Researcher: What surface does this nanobody cover on its target, a DUF4382 domain-containing protein from a Gemmatimonadota bacterium?
The target sequence is MTVGLAALVAAACPYDRLLTSNGGLAISGGGGGSGPDALFFLVQPNDATAGNIITPAIQVEVLDSLRRPDTAYVNAITMSFAVNNVGARLSGTLSVVPVNGIASFGDLVVDKSASGFILRADGPGALTKTSTPFTIFAP
The starting nanobody is QVQLQESGGGLVQAGGSLRLSCKASGITVSKYSMTWYRQAPGKERELVALINDNGNTYTVDSVKGRFTISRDNVQNTVYLEMNNLKPEDTAVYYCNALGPRRARRYWGQGTQVTVSS

Predicted complex (target, then binder):
């Protein structure tokens, strides 16, 4: 079963989830790609105020080597800073085990204001992924 | 009225170099986090490089060592120096400004970079 899905362009966000590889091989062969899983920010970190929870929850999807949600992935996905100009602290639940291939981070807080923060998501057996940049405002 | 105007794109052979410019008006680039993104056909727009208000820079792994972001505060302009270009660098490149106040994001209209083999 190899068909590009119309859904790949329907959500305002043409992510690499469905079309990042030219001539992508949409294979129904089940789990077994030999390469590492990929991570994908389904919901990017939004701007927030220092000391307040970042909302909506940041969501990181785990994709297998066939670019399908990896619902068999059982390890926690860990969030940290990739860029942190001001030595801010990231707090909340920093390691989340995905449910149906999606790790949701609903309580993250940054304690200092700056623009241009970037988060990094990583997990065992998956390539790391960085977020788009975001701003934390002074209270 | 904030405007970001990209220039410097074009057609270049693999291994070549280009310098993109993003001239800003209505904002002061040194007070913003300035970012280059790119979007290749059929792909999501992706971060390429960022320069923060304090001058610190970040470059994604796929272009690290080949691309350099910089700014000129007198000209109010951000640059992307692109060296050793590869066909996979072919994309529309966008400048973006992200501010610490007003929660505002500003985008340019983009400039096409095409790298031929």
């Amino acid at each position: 079963m190899t068909v590009g899905l119309a859904a790949l362009v329907a959500a305002a966000c043409p992510y690499d989830r469905l079309l990042t590889s030219n001539g992508g091989l949409a294979i129904s062969g089940g789990g077994g790609g030999s390469g590492p899983d990929a991570l994908f920010f389904l919901v990017q970190p939004n701007d927030a105020t220092a000391g307040n929870i970042i909302t909506p929850a940041i969501q990181v999807e785990v994709l297998d080597s066939l670019r399908r949600p990896d619902t068999a992935y059982v390890n926690a996905i860990t969030m940290s800073f990739a860029v942190n100009n001001v030595g801010a602290r990231l707090s909340g639940t920093l390691s989340v085990v995905p449910v149906n291939g999606i790790a949701s981070f609903g309580d993250l807080v940054v304690d200092k204001s700056a623009s241009g923060f970037i988060l990094r998501a990583d997990g065992p057996g998956a390539l790391t992924k960085t977020s788009t940049p975001f701003t934390i405002f002074a209270p | 009225q904030v405007q970001l105007q990209e220039s410097g794109g074009g057609l270049v052979q693999a291994g070549g170099s280009l310098r993109l410019s993003c001239k800003a008006s209505g904002i002061t680039v040194s007070k913003y986090s300035m970012t280059w993104y790119r979007q290749a056909p059929g792909k999501e727009r992706e971060l390429v490089a960022l320069i923060n208000d304090n001058g610190n820079t970040y470059t994604v792994d796929s272009v690290k060592g080949r691309f350099t972001i910089s700014r000129d505060n007198v000209q109010n302009t951000v640059y992307l120096e692109m060296n050793n270009l590869k066909p996979e660098d072919t994309a529309v490149y966008y400048c973006n400004a992200l501010g610490p106040r007003r929660a505002r994001r500003y985008w340019g209209q983009g400039t096409q970079v095409t790298v031929s083999s």

Modeller: It covers several strands and their neighbouring loops. Every structure and outcome here is a computed prediction, with nothing measured experimentally. Numbering runs sequentially along each chain.

The nanobody's CDR1 Ser33 hydrogen-bonds to target Ser115 and the Gly116 backbone. In CDR2, Asn52 hydrogen-bonds to target Asn85, and Tyr58 rests on Val83 and Ile118. Binder Leu47, Leu50 and Leu98 gather around target Pro133. From CDR3, the Gly99 backbone bonds to target Thr135, Ala103 meets Phe137, and Arg105 forms a salt bridge with Asp47.

Researcher: What does Thr35→Ser/Pro100→Leu/Arg102→Pro do to the nanobody?

Modeller: It ranks better and becomes the best design so far. In CDR3, Pro100 only grazed the target, whereas Leu100 lies against Ala114 and Phe137, a plausible hydrophobic gain. Pro102 loses arginine's faint contact with Phe137, and CDR1 Ser35 brushes Pro133 as threonine did. Binder Tyr37 gains contact with Pro133, while Gly99 loses its hydrogen bond. No swap can take sole credit.

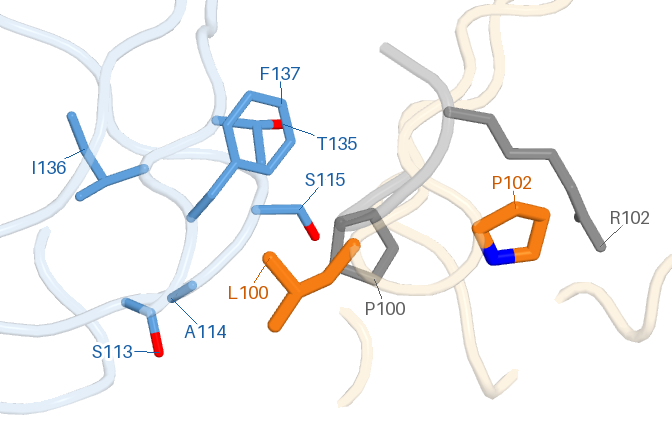
Pro100→Leu and Arg102→Pro near target Ala114 and Phe137, with old side chains gray, new ones orange and target residues blue. Here and below, any dashes link polar atoms that lie close in one sampled model; the text counts only contacts that most of the models share.

Researcher: And Asn52→Ala/Asn56→Pro/Leu100→Asp?

Modeller: That is a large predicted loss, with no reliable placement on the target. The two CDR2 asparagines both met target Asn85, Asn56 through a hydrogen bond that proline's side chain cannot make. Asp100 also brings a charge where leucine covered nonpolar Ala114 and Phe137. Any of these could be responsible.

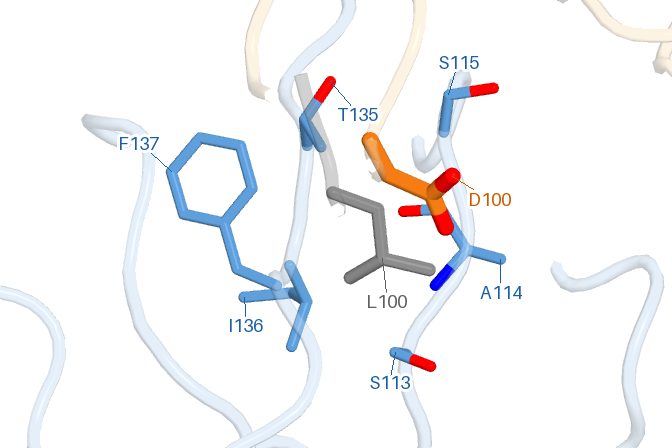
Leu100→Asp beside target Ala114, Ser115 and Phe137.

Researcher: How does Ser35→Tyr/Leu98→Val/Arg105→Thr fare?

Modeller: It ranks far worse, and its binding position is uncertain. Binder Leu98 sat on target Pro133, which the shorter valine may not reach, while tyrosine may crowd the spot where Ser35 skimmed that proline. Threonine cannot replace Arg105's salt bridge to target Asp47.

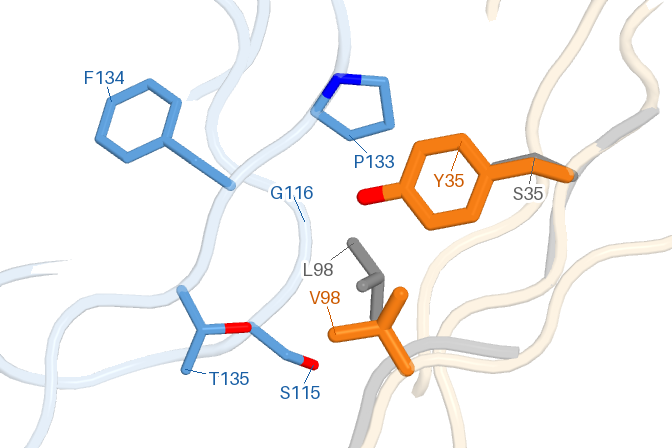
Leu98→Val and Ser35→Tyr, overlaid on the earlier pose near target Pro133 and Phe134.

Researcher: What about Asn52→Leu/Tyr58→Phe, both in CDR2?

Modeller: This mutant is predicted to bind more tightly, so both swaps are carried forward. Asn52 touched only target Asn85, whereas leucine also reaches Val83 and Gly116. Phe58 gives up tyrosine's hydrogen bond to target Thr130 but still lies on Val83, Ile118 and Thr130. Binder Leu100 picks up Ser113, while Leu50 leaves Pro133 and Asn54 stops pressing on Asn85. Fuller nonpolar cover around Val83 may explain the pair's advantage.

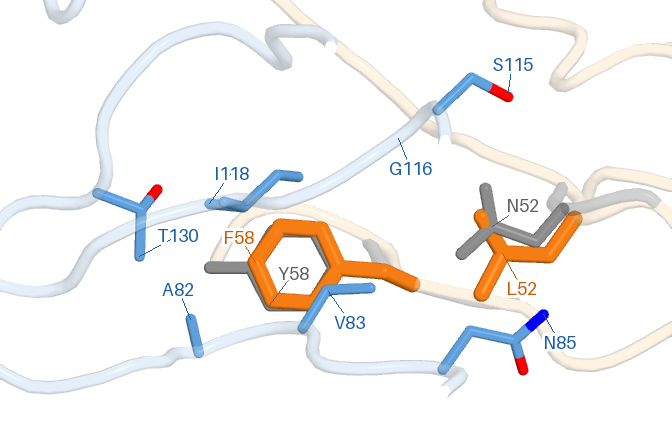
Asn52→Leu and Tyr58→Phe with target Val83, Asn85, Ile118 and Thr130.

Researcher: Where does Val29→Phe/Ala103→Tyr/Arg105→Asp land?

Modeller: Far below the best design so far, with no trustworthy docked structure. Asp105 would face target Asp47 with a like charge, turning attraction into probable repulsion. Tyrosine adds bulk where Ala103 already met target Phe137. Val29 in CDR1 had no lasting target contact, so its part is unclear.

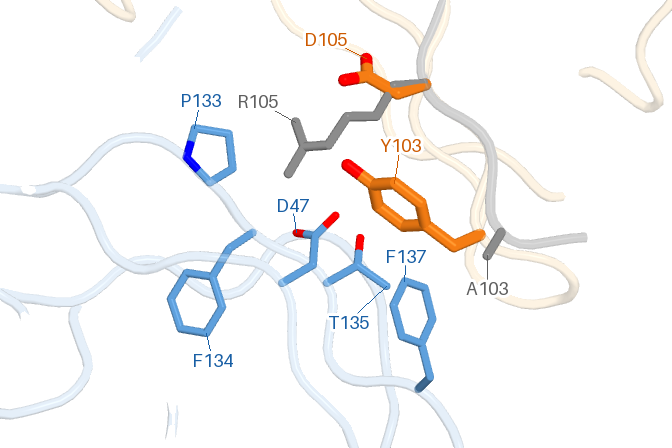
Ala103→Tyr and Arg105→Asp, overlaid on the earlier pose near target Asp47 and Phe137.

Researcher: What happens with Ser33→Asn/Ala103→Ile?

Modeller: It is predicted to be very damaging, and no dependable pose emerges. Binder Ser33 hydrogen-bonded to target Ser115, including its backbone. Asparagine is polar too, but may be too long for that geometry. Isoleucine might instead crowd target Phe137, where alanine fitted.

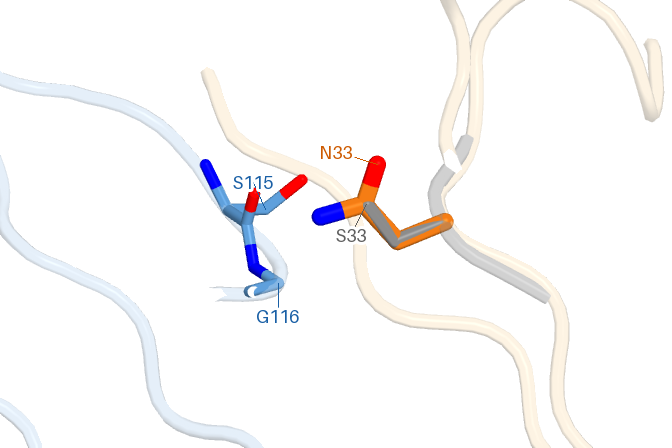
Ser33→Asn, overlaid on the earlier pose beside target Ser115 and Gly116.

Researcher: And Asn54→Trp/Phe58→Val?

Modeller: The mutant ranks much worse and cannot be placed with confidence. Valine probably cannot span target Val83, Ile118 and Thr130 as the Phe58 ring did. Tryptophan also replaces a small CDR2 side chain that hydrogen-bonded to target Asn85, so the blame cannot be divided.

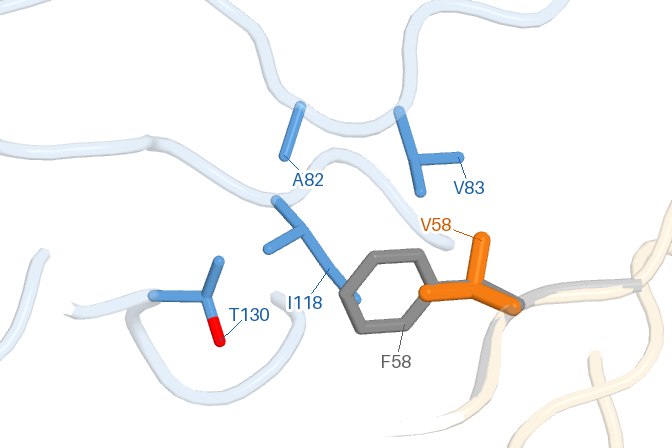
Phe58→Val, overlaid on the earlier pose near target Val83, Ile118 and Thr130.

Researcher: What comes of Leu52→Gly/Leu100→Ala?

Modeller: The pair is predicted to be tolerated, ranking about level, and is not kept. Gly52 loses target Val83 and Gly116 and only brushes Asn85. Ala100 keeps Ala114 and trades Ser113 and Phe137 for Ser115. Binder Tyr37 leaves Thr132, but Leu50 regains Pro133 and Asn54 settles on Asn85, which may compensate. Neither leucine appears indispensable.

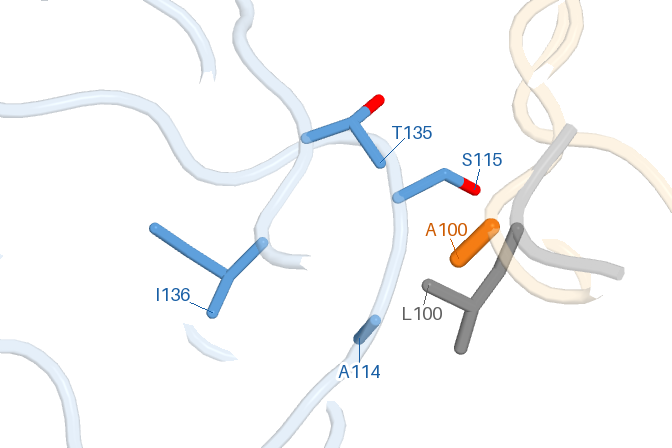
Leu100→Ala near target Ala114 and Ser115, with the old binder overlaid on the new pose.

Researcher: What does Ala103→Gly do alone?

Modeller: It is a predicted gain and gives the new best design so far. Alanine touched target Phe137, while glycine makes no stable contact. Yet binder Pro102 now meets Phe137, Leu100 moves from Ser113 and Phe137 to Ser115, and the Gly99 backbone bonds to Thr135 again. Glycine's backbone freedom probably lets CDR3 settle differently, so a swap can help through its neighbours.

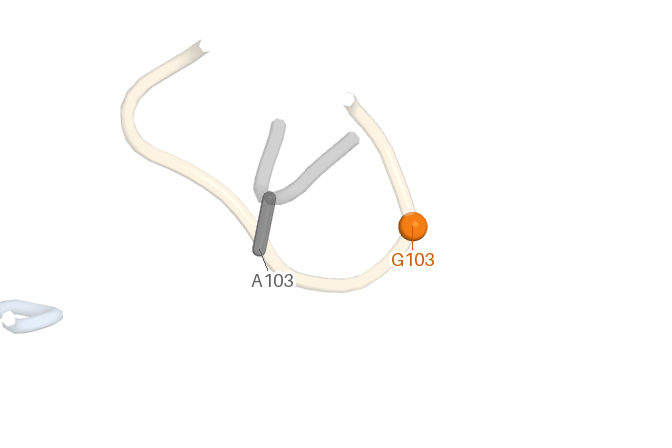
Ala103→Gly, with the old binder overlaid on the new pose and no target residue near enough to draw.

Researcher: How about Gly99→Gln/Arg101→Phe/Pro102→Tyr?

Modeller: Predicted binding is much weaker, with no convincing pose. Gly99's bond to target Thr135 may need a shape or closeness that a side chain prevents. Pro102 lay on target Phe137 and Arg101 grazed it. Aromatic rings could in principle stack there, but losing both glycine and proline may reshape CDR3.

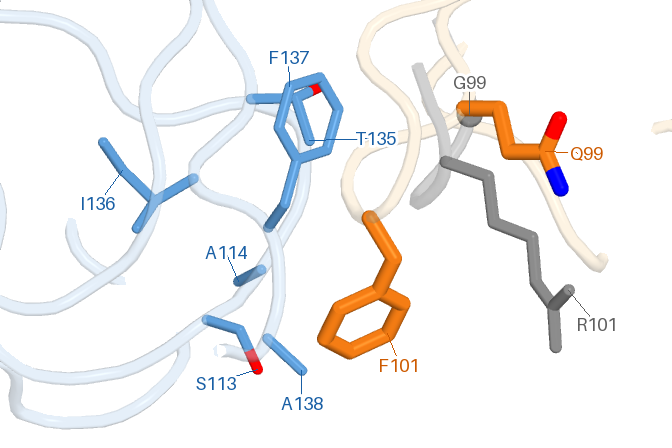
Gly99→Gln and Arg101→Phe, overlaid on the earlier pose near target Thr135 and Phe137.

Researcher: And Leu52→Val/Asp53→Thr/Asn54→Ser?

Modeller: The ranking is essentially unchanged, so the best design so far stays. Val52 keeps target Asn85 and Gly116 but loses Val83, which binder Leu50 takes over. Thr53 grazes Ser115 instead of Asn85, and Ser54 remains marginal. Binder Asn56 gains a hydrogen bond to Asn85, while Tyr37 leaves Pro133. Neighbours in CDR2 seem able to cover for one another.

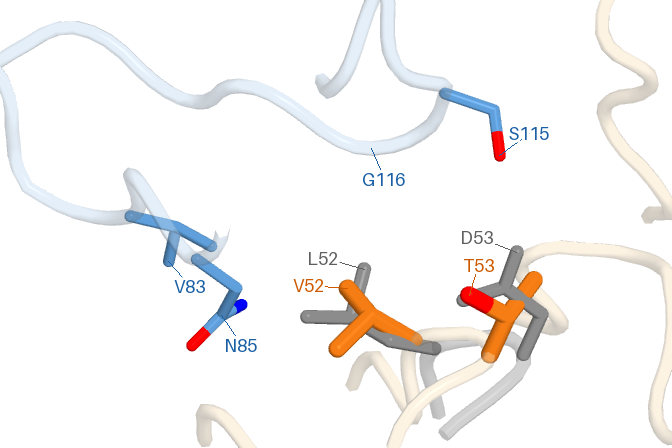
Leu52→Val and Asp53→Thr beside target Val83, Asn85 and Ser115.

Researcher: What about Leu100→Pro/Pro102→Arg?

Modeller: Restoring these two starting residues is a large predicted loss, leaving the pose uncertain. Leu100 lay against target Ala114 and Ser115, and Pro102 against Phe137. Since Ala100 was tolerated earlier, lost bulk alone seems an unlikely cause. Moving the proline may bend CDR3 unfavorably in this context.

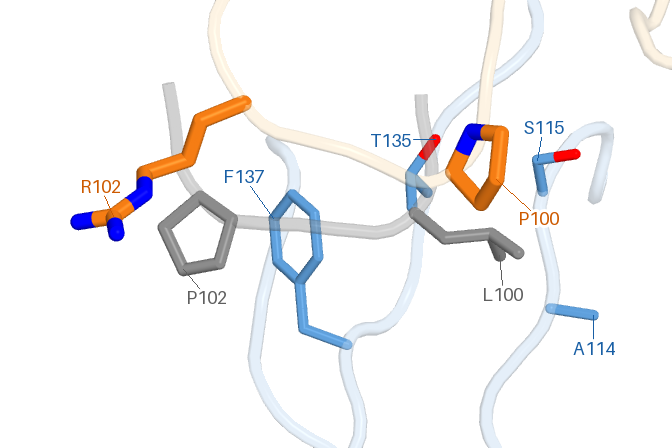
Leu100→Pro and Pro102→Arg near target Ala114, Ser115 and Phe137.

Researcher: How does Phe58→Ser/Leu98→Lys rank?

Modeller: Far worse, and without a credible bound arrangement. Serine removes the ring covering target Val83, Ile118 and Thr130. Lysine puts a charge where Leu98 met nonpolar Pro133 and Phe134. Two hydrophobic contacts are disturbed together, and either could matter.

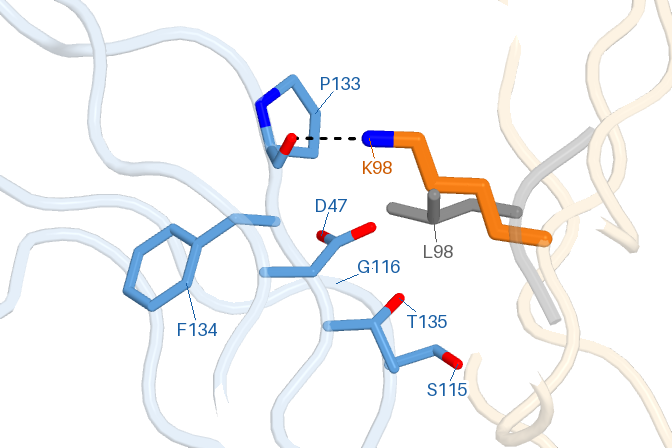
Leu98→Lys beside target Pro133 and Phe134.

Researcher: What is the result of Gly99→Glu/Arg101→Asn?

Modeller: It is predicted to be strongly damaging, with no reliable complex. Arg101 had only a glancing contact with target Phe137, which points suspicion at Gly99 and its backbone bond to Thr135. Both mutants replacing that glycine fare badly, though both also change Arg101.

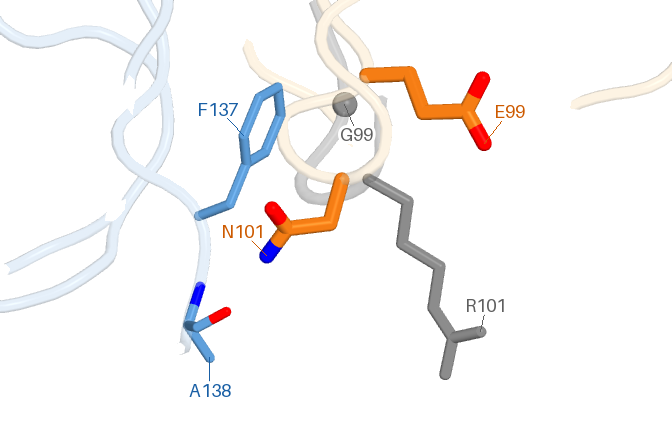
Gly99→Glu and Arg101→Asn, overlaid on the earlier pose near target Phe137 and Ala138.

Researcher: And Leu52→Phe alone?

Modeller: It is predicted to bind far more weakly. Phenylalanine touches the same target residues as leucine, Val83, Asn85 and Gly116, while binder Phe58 loses Thr130. Those contacts hardly explain so large a drop. The ring may be too bulky, which would fit the tolerance of mutants carrying glycine or valine here.

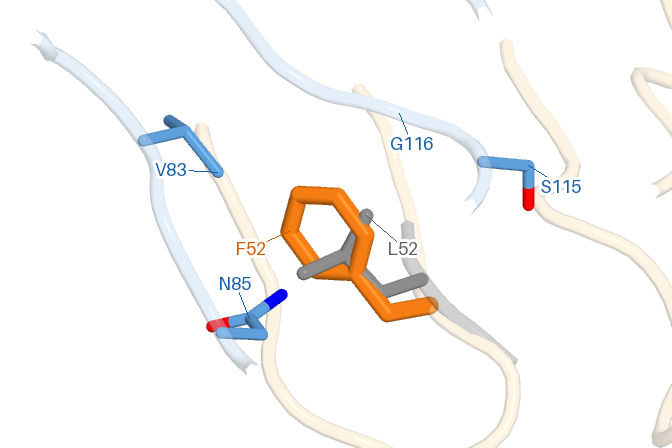
Leu52→Phe with target Val83, Asn85 and Gly116.

Researcher: Which design is best overall?

Modeller: The one carrying Thr35→Ser/Asn52→Leu/Tyr58→Phe/Pro100→Leu/Arg102→Pro/Ala103→Gly. It ranks far better than the start, and its interface is confidently predicted. Framework residues join in, with Tyr37 on target Thr132 and Pro133, Glu44 on Phe40 and Glu46 on Tyr15.
Its sequence is QVQLQESGGGLVQAGGSLRLSCKASGITVSKYSMSWYRQAPGKERELVALILDNGNTFTVDSVKGRFTISRDNVQNTVYLEMNNLKPEDTAVYYCNALGLRPGRRYWGQGTQVTVSS

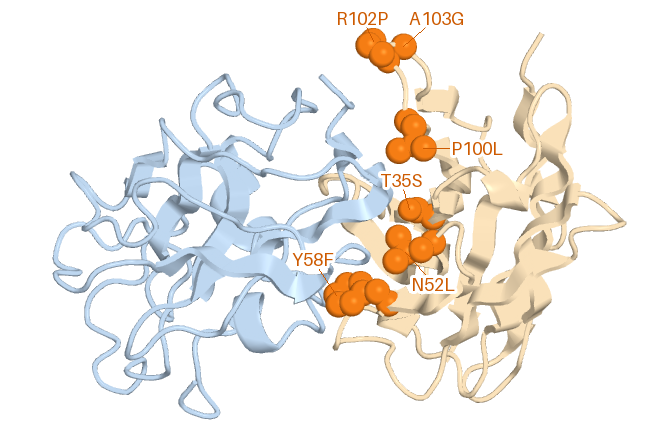
The whole final complex, with the target pale blue, the binder pale orange and side chains that differ from the start as orange spheres.

Researcher: So what does this target want from a binder?

Modeller: The predictions favor nonpolar cover on two patches: binder Phe58 and a modest side chain such as Leu52 over target Val83 and its neighbours, and Leu47 and Leu98 around Pro133. They favor keeping small, polar Ser33 against target Ser115 and positive Arg105 opposite Asp47. In CDR3 they favor Gly99 bonding to Thr135, leucine or alanine at 100, Pro102 on Phe137 and glycine at 103.

The clearest thing to avoid is phenylalanine at 52. Shrinking 58, placing charge at 98 or 100, enlarging 33, 99 or 103 and removing Arg105's positive charge also look unfavorable, though those lessons come from combined swaps and are less certain.